How can a small helical protein grip a surface that mixes acidic loops with strands bearing both greasy and polar side chains? Burying a charged or polar group costs it its water, so a binder must offer partners in return while still fitting the surface. The target here is Immunity protein 10 from Thermomonospora, possibly a single domain of it, and the binder has 68 residues in three helices. All structures and all shifts in binding come from computation, not experiment.

Target sequence: MVTPVAVLFHAEEVHVPPADDDDEIYVVAFGVSPQTAPPEGLCLQIQRDEDEEVRDGPQTLTGPCLVLDPGQRCHYQGVTDVRVGPGSVLIGLTAEAARTLEVPDDFAITYDPRTVDEETLRAGLARALAPLPIG

Starting binder: QSLIERLERADSYLRALASLVKELEGSDEEEARFLKRKIRAVLLRMARSGIISYSQYKEFSREIRRLR

Folding the sequences together gives this model.
């Protein structure tokens, strides 16, 4: 039986760095403007410091970091499932990550498939969340 | 959005940054890792809002990463 997944928000912007991005931190982000979601908008970011994992050791404070703004809620690790469809990204979290970010354990972010190519988004998420397979 | 509203938005982001940087000064190493991620998130929001350029976002992000 398929359980309905709540839509967290409708992203007006999807930020995916170029495949050859050489920044020390790789970030994929989904955002909605303050006009649509007053007073400050809403933004979910997945931040990955690929060098930190080699340099710093233990994984409790390494790997993908989710940040939900406003409020700057932040949690390292905790993404268990990501599936990309046309116009939607389904994200599953551990209970701990969901609690910290104050979101459901499973949720969707919708987006306009004409503004970002599904394959481009999938590749960005795969890099940000490696080695998690992206569905 | 009027010019005043845009300036108030920028001021709000700068106040958020100042608060996070102040928390960073008193933080231990674990807290600092979270705070640096939160600061980066505000910086990206500023860049996506046009308050700073993406080049500036990248430059500031590198500087925040180097803080202890």
């Amino acid at each position: 039986m398929v359980t309905p997944v709540a839509v967290l928000f409708h992203a007006e912007e999807v930020h995916v760095p170029p495949a050859d991005d050489d920044d020390e931190i790789y970030v994929v982000a989904f955002g909605v403007s303050p006009q649509t979601a007053p007073p400050e908008g809403l933004c979910l970011q997945i931040q990955r410091d690929e060098d930190e994992e080699v340099r710093d050791g233990p994984q409790t404070l390494t790997g993908p970091c989710l940040v939900l703004d406003p409020g700057q809620r932040c949690h390292y690790q905790g993404v268990t499932d990501v599936r990309v469809g046309p116009g939607s990204v389904l994200i599953g979290l551990t209970a701990e990550a969901a609690r910290t970010l104050e979101v459901p354990d499973d949720f969707a972010i919708t987006y306009d498939p004409r503004t970002v190519d599904e394959e481009t988004l999938r590749a960005g998420l795969a890099r940000a969340l490696a080695p998690l397979p992206i569905g | 959005q009027s010019l005043i509203e845009r300036l108030e938005r920028a001021d709000s982001y700068l106040r958020a940054l100042a608060s996070l940087v102040k928390e960073l000064e008193g933080s231990d190493e674990e807290e600092a890792r979270f705070l640096k991620r939160k600061i980066r998130a505000v910086l990206l929001r500023m860049a996506r809002s046009g308050i700073i350029s993406y080049s500036q976002y990248k430059e500031f992000s590198r500087e925040i990463r180097r803080l202890r």

Each round changes the template, the best binder so far, and is judged against it. Changed residues always belong to the binder.

Q: Lys38, in helix 2, rests against the target's Gln72 and Cys74. What happens with glutamate in its place?

A: The change is expected to hurt badly, and no reliable complex is predicted. A shorter, negative side chain probably suits this acidic target poorly.

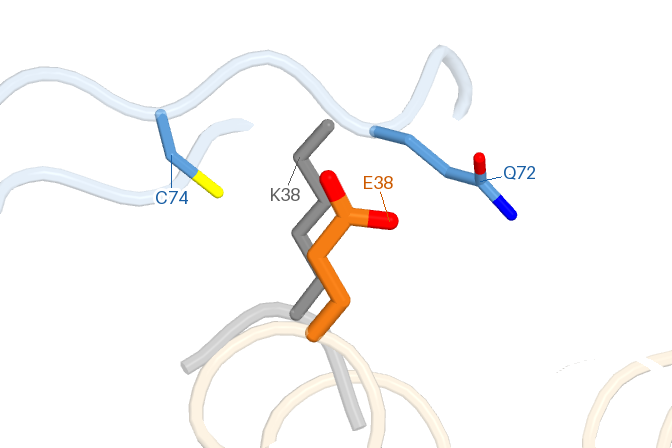
Glutamate in place of Lys38 beside the target's Gln72 and Cys74, with the old side chain gray, the new one orange and target residues blue. Here and below, any dashes link polar atoms that lie close in one sampled model; only those that persist from model to model count as bonds in the text.

Q: Tyr13 (helix 1) has no steady contact, Leu44 (helix 2) touches the target's His15, Val27 and Gln45, and Arg65 (helix 3) pairs with its Glu24 and Asp49. What if they become phenylalanine, lysine and glutamate, respectively?

A: The variant is far inferior by the score, with no dependable pose. Burying a charge at 44 or facing acids with an acid at 65 could each be responsible.

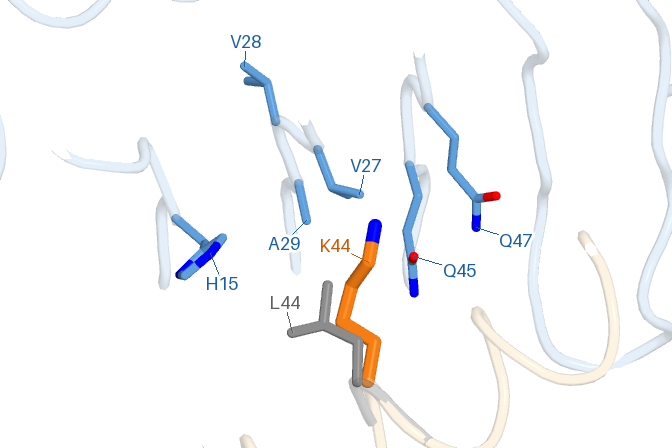
Lysine in place of Leu44, laid onto the earlier pose near the target's His15, Val27 and Gln45.

Q: Arg9, in helix 1, leans on the target's Pro34. How does tyrosine fare there?

A: The score is essentially level, so the template stays. Tyrosine also lies against Pro34, suggesting that this contact needs no charge.

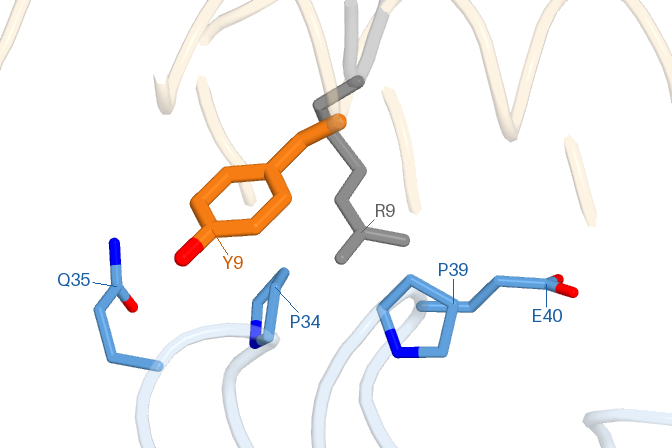
Tyrosine in place of Arg9 near the target's Pro34 and Glu40.

Q: In helix 2, Arg33 pairs with the target's Glu52 and Asp56, and Arg45 hydrogen-bonds to its Glu40 backbone. Lys58 (helix 3) touches its Asp23. What follows from leucine in place of Arg33 and glutamate in place of both others?

A: Predicted binding suffers greatly, and no convincing pose emerges. Three positive charges go and two negative ones arrive, plausibly repelling the target.

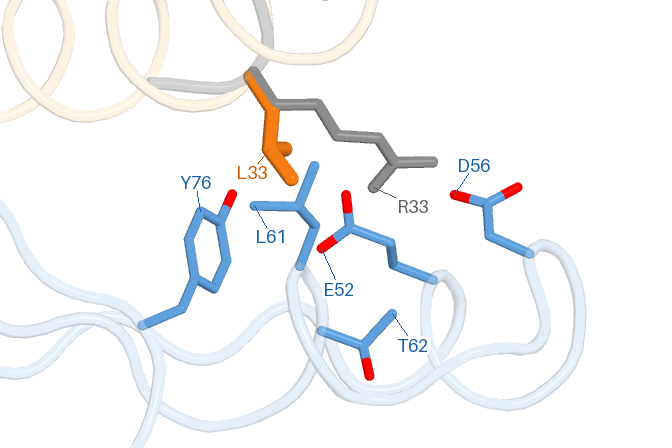
Leucine in place of Arg33, laid onto the earlier pose near the target's Glu52, Asp56 and Leu61.

Q: Arg48, in helix 2, touches the target's His15 and forms a salt bridge with its Glu13. What does proline do there?

A: It is expected to hurt severely, leaving the placement uncertain. Proline cannot form the salt bridge and, lacking a backbone NH, may also distort the helix.

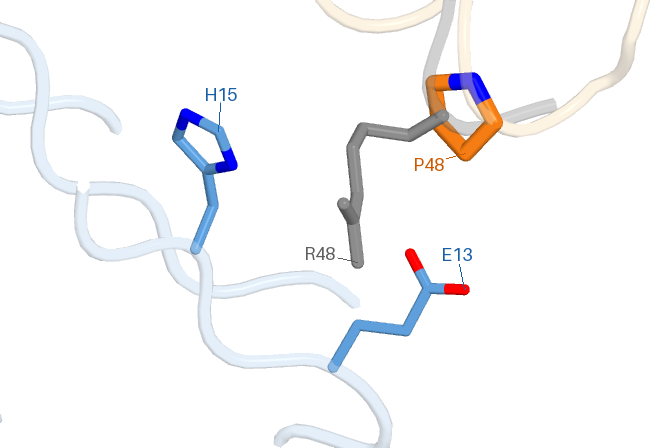
Proline in place of Arg48, laid onto the earlier pose by the target's Glu13 and His15.

Q: What about threonine in place of Lys38, the neighbor of the target's Gln72 and Cys74?

A: By the score it is much inferior, with no trustworthy complex. Since a neutral residue fares like glutamate, repulsion alone seems insufficient; lysine's reach or positive charge probably matters.

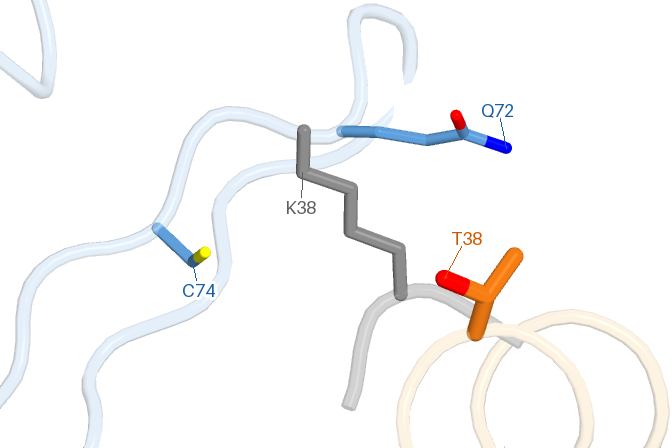
Threonine in place of Lys38 beside the target's Gln72 and Cys74.

Q: Along helix 2, Phe34 covers the target's Leu61, Cys74 and Tyr76; Arg37 contacts its Gln47, Glu52, Cys65 and Tyr76; and Arg40 touches its Ile25. What if they become isoleucine, tyrosine and alanine, respectively?

A: The set is expected to hurt greatly, and no firm pose is found. Smaller side chains at 34 and 40 may leave gaps, but no change is isolated.

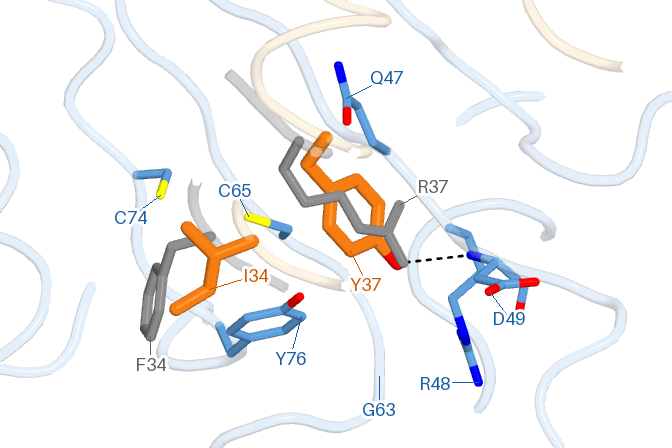
Tyrosine in place of Arg37 and isoleucine in place of Phe34, near the target's Gln47, Cys74 and Tyr76.

Q: Consider isoleucine in place of Arg9, phenylalanine in place of Arg37 and histidine in place of Arg66 (helix 3). The first touches the target's Pro34, the second pairs with its Glu52, and the third has no steady partner. What results?

A: Little difference is expected, and the template stands. Ile9 loses Pro34, while Phe37 keeps the packing on the target's Gln47, Cys65 and Tyr76 without the salt bridge. Arginine therefore seems dispensable at 37.

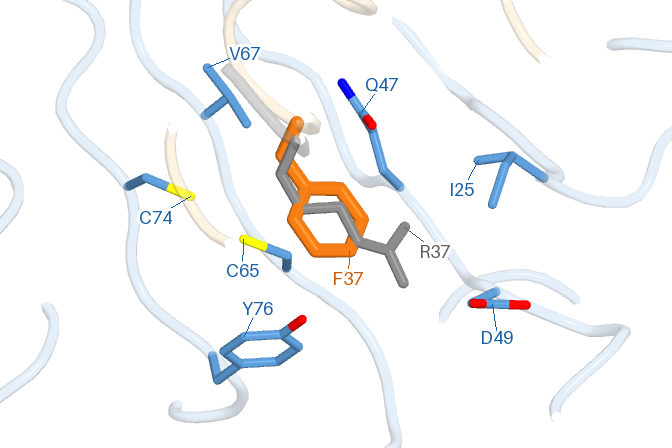
Phenylalanine in place of Arg37 among the target's Gln47, Cys65 and Tyr76.

Q: Phe34 lies on the target's Leu61, Cys74 and Tyr76. What is the effect of lysine in its place?

A: This is expected to help, and it becomes the template. Lys34 keeps all three contacts. The binder's Lys38 gains a hydrogen bond to the target's Gln72 backbone, and its Leu20 takes over from Val42 in touching that residue. Lysine's hydrocarbon stem probably supplies the packing while its charge suits the acidic target.

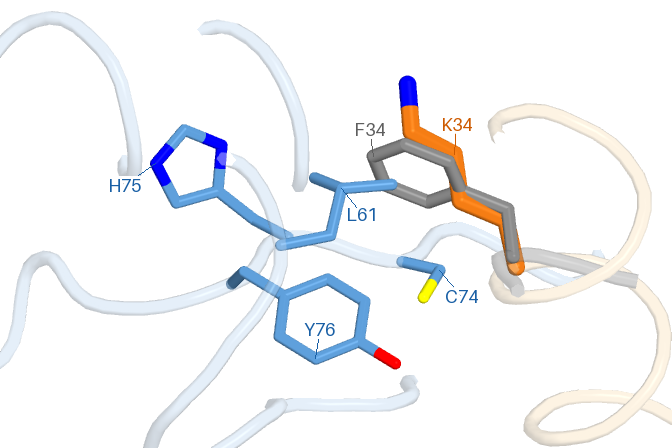
Lysine in place of Phe34 against the target's Leu61, Cys74 and Tyr76.

Q: Arg37 and Arg48 pair with the target's Glu52 and Glu13, and Lys58 touches its Asp23. How do serine, asparagine and histidine fare in their respective places?

A: They are far inferior by the score and yield no reliable pose. Losing three positive charges near acids is a plausible cause.

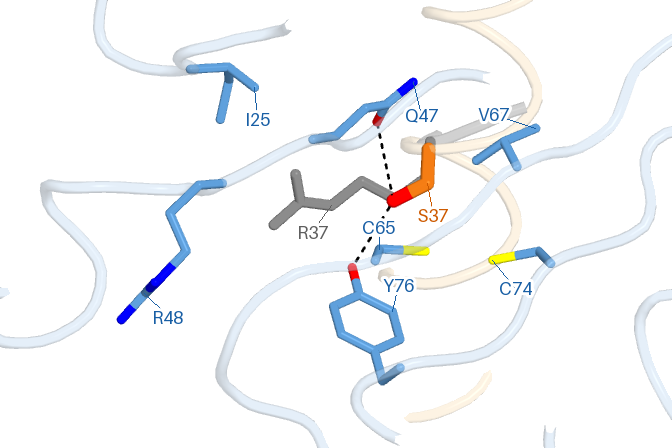
Serine in place of Arg37 near the target's Gln47, Cys65 and Tyr76.

Q: Arg37, Lys38 and Leu44 span the target's strands, touching Tyr76, Cys74 and Val27, among others. What if leucine, glutamate and histidine take their respective places?

A: A large loss of binding is predicted, with no settled complex. Glutamate at 38 was very damaging alone and may suffice to explain it.

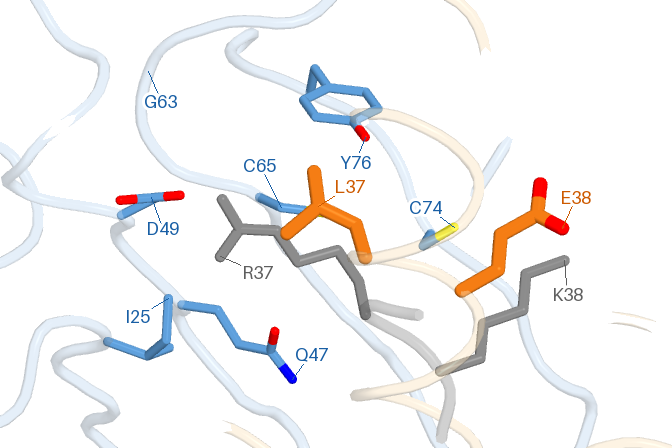
Leucine in place of Arg37 and glutamate in place of Lys38, near the target's Gln47, Cys74 and Tyr76.

Q: Ala41, in helix 2, touches the target's Val67 and bonds through its backbone to the target's Gln45. What does tyrosine do there?

A: It is expected to hurt heavily, and no credible pose remains. The helix probably sits too close to the strands to admit a ring.

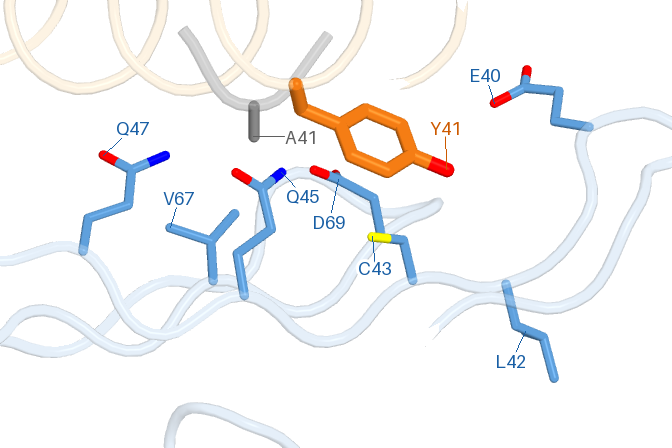
Tyrosine in place of Ala41 near the target's Gln45 and Val67.

Q: Arg37, Arg45 and Arg65 form salt bridges with the target's Glu52, Asp69 and the Glu24/Asp49 pair, respectively. What comes of alanine in place of Arg37, tyrosine in place of Arg45 and lysine in place of Arg65?

A: The trio is far superior by the score and becomes the template. Ala37 keeps only its backbone bond to the target's Gln47, which the binder's Arg40 now also hydrogen-bonds. Tyr45 lies against the target's Pro38 and Cys43 and hydrogen-bonds to its Asp69. Lys65 adds the target's Asp51 to its partners and no longer crowds the target's positive Arg55. Better packing and charge pairing may both contribute, but the credit cannot be divided.

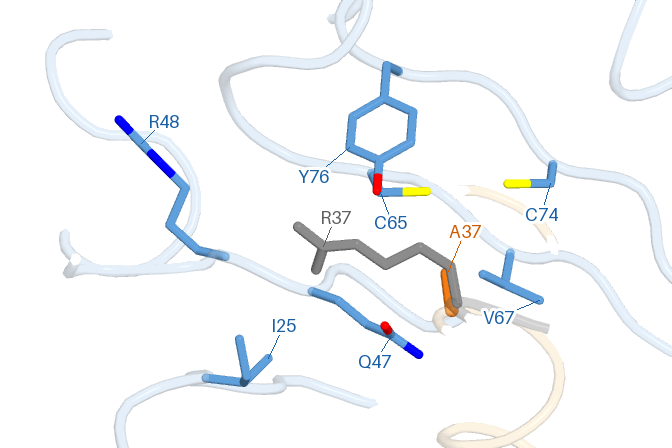
Alanine in place of Arg37 near the target's Gln47, Cys65 and Tyr76.

Q: Leu20 (helix 1) touches the target's Gln72, Lys34 its Cys74 and Tyr76, and Arg40 its Ile25 and Gln47. What if they become lysine, glutamate and isoleucine, respectively?

A: The result is inferior by the score. Lys20 only grazes Gln72, Glu34 loses Tyr76, and Ile40 still packs but cannot hydrogen-bond to Gln47. These losses and the added acid may all count.

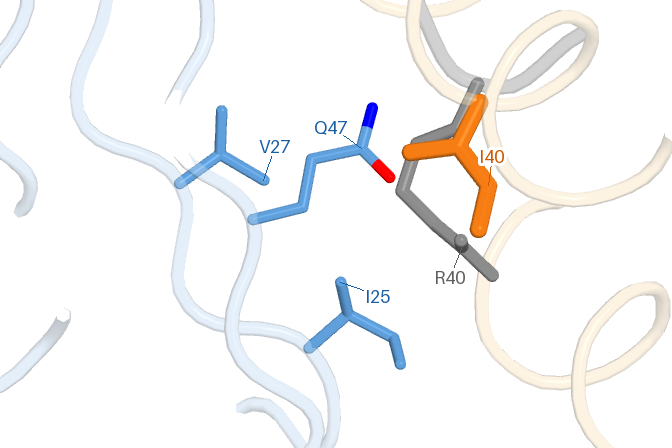
Isoleucine in place of Arg40 by the target's Ile25, Val27 and Gln47.

Q: Arg33 contacts the target's Leu61 and Tyr76, Ala37 its Gln47, and Leu44 its His15 and Gln45. What follows from methionine in place of the first two and tryptophan in place of Leu44?

A: They are expected to hurt considerably. Met37 and Trp44 reach more of the target, but Met33 makes no hydrogen bonds and the binder's Tyr45 leaves the target's Asp69. The extra bulk may displace the helix.

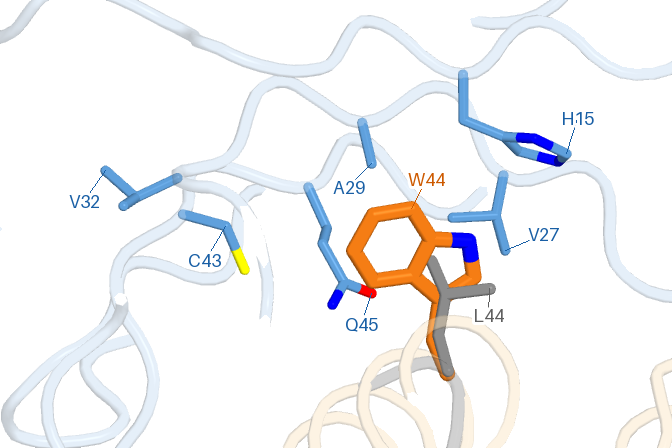
Tryptophan in place of Leu44 near the target's His15, Ala29 and Gln45.

Q: Ala16, in helix 1, has no steady target contact. How does arginine fare in its place?

A: By the score it is inferior. Arg16 bonds to the target's Glu40 backbone and pairs with its Asp69, while the binder's Arg48 leaves the target's Val32. These contacts do not readily explain the decline.

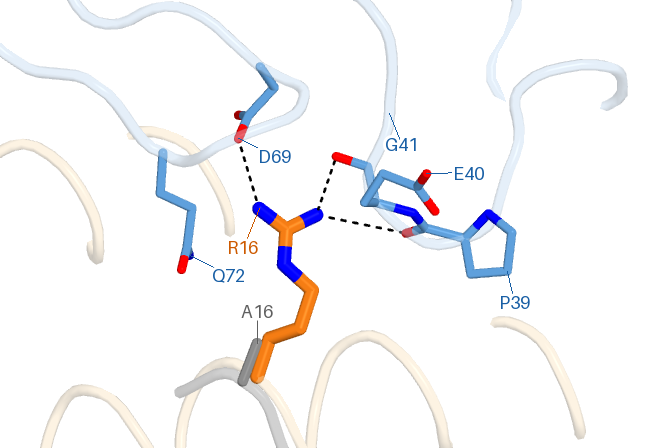
Arginine in place of Ala16 near the target's Glu40 and Asp69.

Q: Arg33 bonds to the target's Leu61 backbone, Lys38 touches its Gln72 and Cys74, and Arg66 now pairs with its Glu24. What if asparagine, arginine and methionine take their respective places?

A: The combination is expected to hurt greatly. Asn33 loses the Leu61 bond, Arg38 gains a bond to Gln72 but leaves Cys74, and Met66 has no steady partner. The binder's Tyr45 also loses the target's Asp69, so the harm may be spread widely.

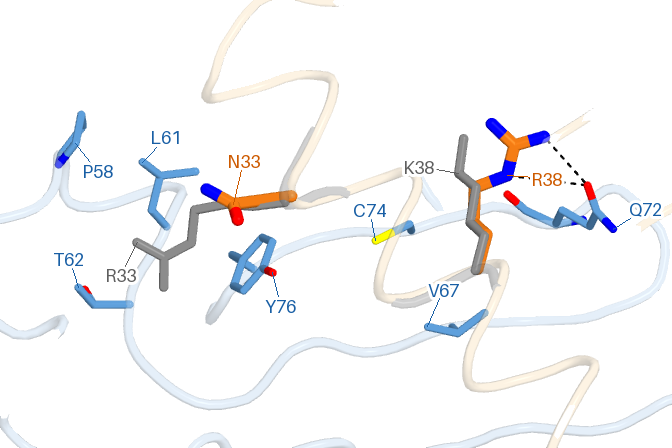
Asparagine in place of Arg33 and arginine in place of Lys38, near the target's Leu61, Gln72 and Tyr76.

Q: Glu29 (helix 2) has no steady partner, Leu44 touches the target's His15 and Gln45, and Tyr45 its Pro38, Cys43 and Asp69. What do tyrosine, alanine and histidine do in their respective places?

A: This variant is much inferior by the score. Tyr29 reaches the target's Leu61, but Ala44 scarcely meets Gln45, and His45 loses Pro38 and the hydrogen bond to Asp69. Thinner central packing probably outweighs the peripheral gain.

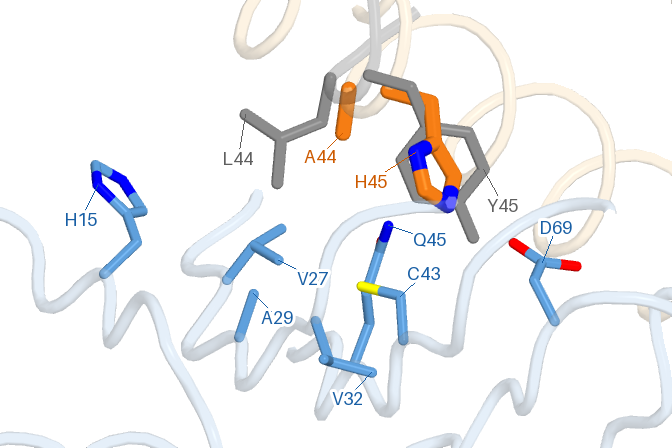
Histidine in place of Tyr45 and alanine in place of Leu44, near the target's His15, Cys43 and Asp69.

Q: In this template, Arg9 hydrogen-bonds to the target's Pro34 backbone and pairs with its Glu40. What about leucine in its place?

A: It is expected to hurt badly. Leu9 merely rests on Pro34, and the binder's Tyr45 loses the target's Asp69. Tyrosine and isoleucine were tolerated here when Arg9 only packed, so its importance probably comes from the polar bonds it has since acquired.

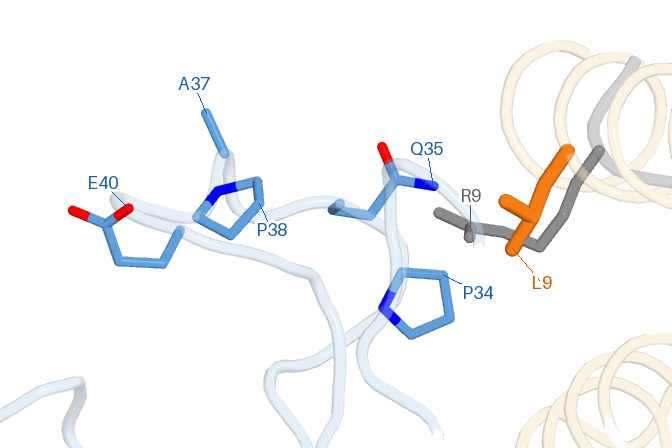
Leucine in place of Arg9 near the target's Pro34 and Glu40.

The best design overall comes from round 13 and carries lysine in place of Phe34, alanine in place of Arg37, tyrosine in place of Arg45 and lysine in place of Arg65. It is far superior to the start by the score, and its interface is predicted with confidence.

Final binder: QSLIERLERADSYLRALASLVKELEGSDEEEARKLKAKIRAVLLYMARSGIISYSQYKEFSREIKRLR

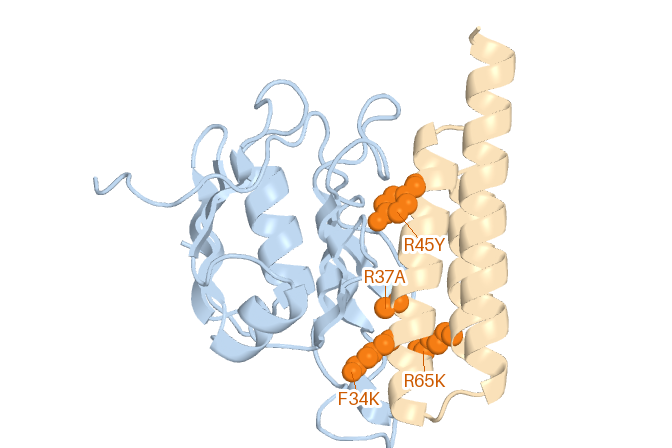
The final complex, with the target pale blue, the binder pale orange and side chains that differ from the start as orange spheres.

The predictions favor a binder that lays helix 2 closely across the target's strands. The clearest preferences, from single changes, are lysine at binder positions 34 and 38, both against the target's Cys74, and a small residue at 41 over its Val67. The best design also has alanine at 37, leucine at 44 and a tyrosine at 45 that combines packing with a bond to the target's Asp69, though these were tested only in combinations.

Around this center, the predictions favor positive side chains with definite partners: Arg9 for the target's Glu40, Arg48 for its Glu13, and Lys65 for its Glu24, Asp49 and Asp51, with Arg33 and Arg40 supplying hydrogen bonds. They disfavor added acids at the interface, a short side chain at 38, a bulky ring at 41 and proline at 48. Nor do they reward every new salt bridge, as arginine at 16 shows.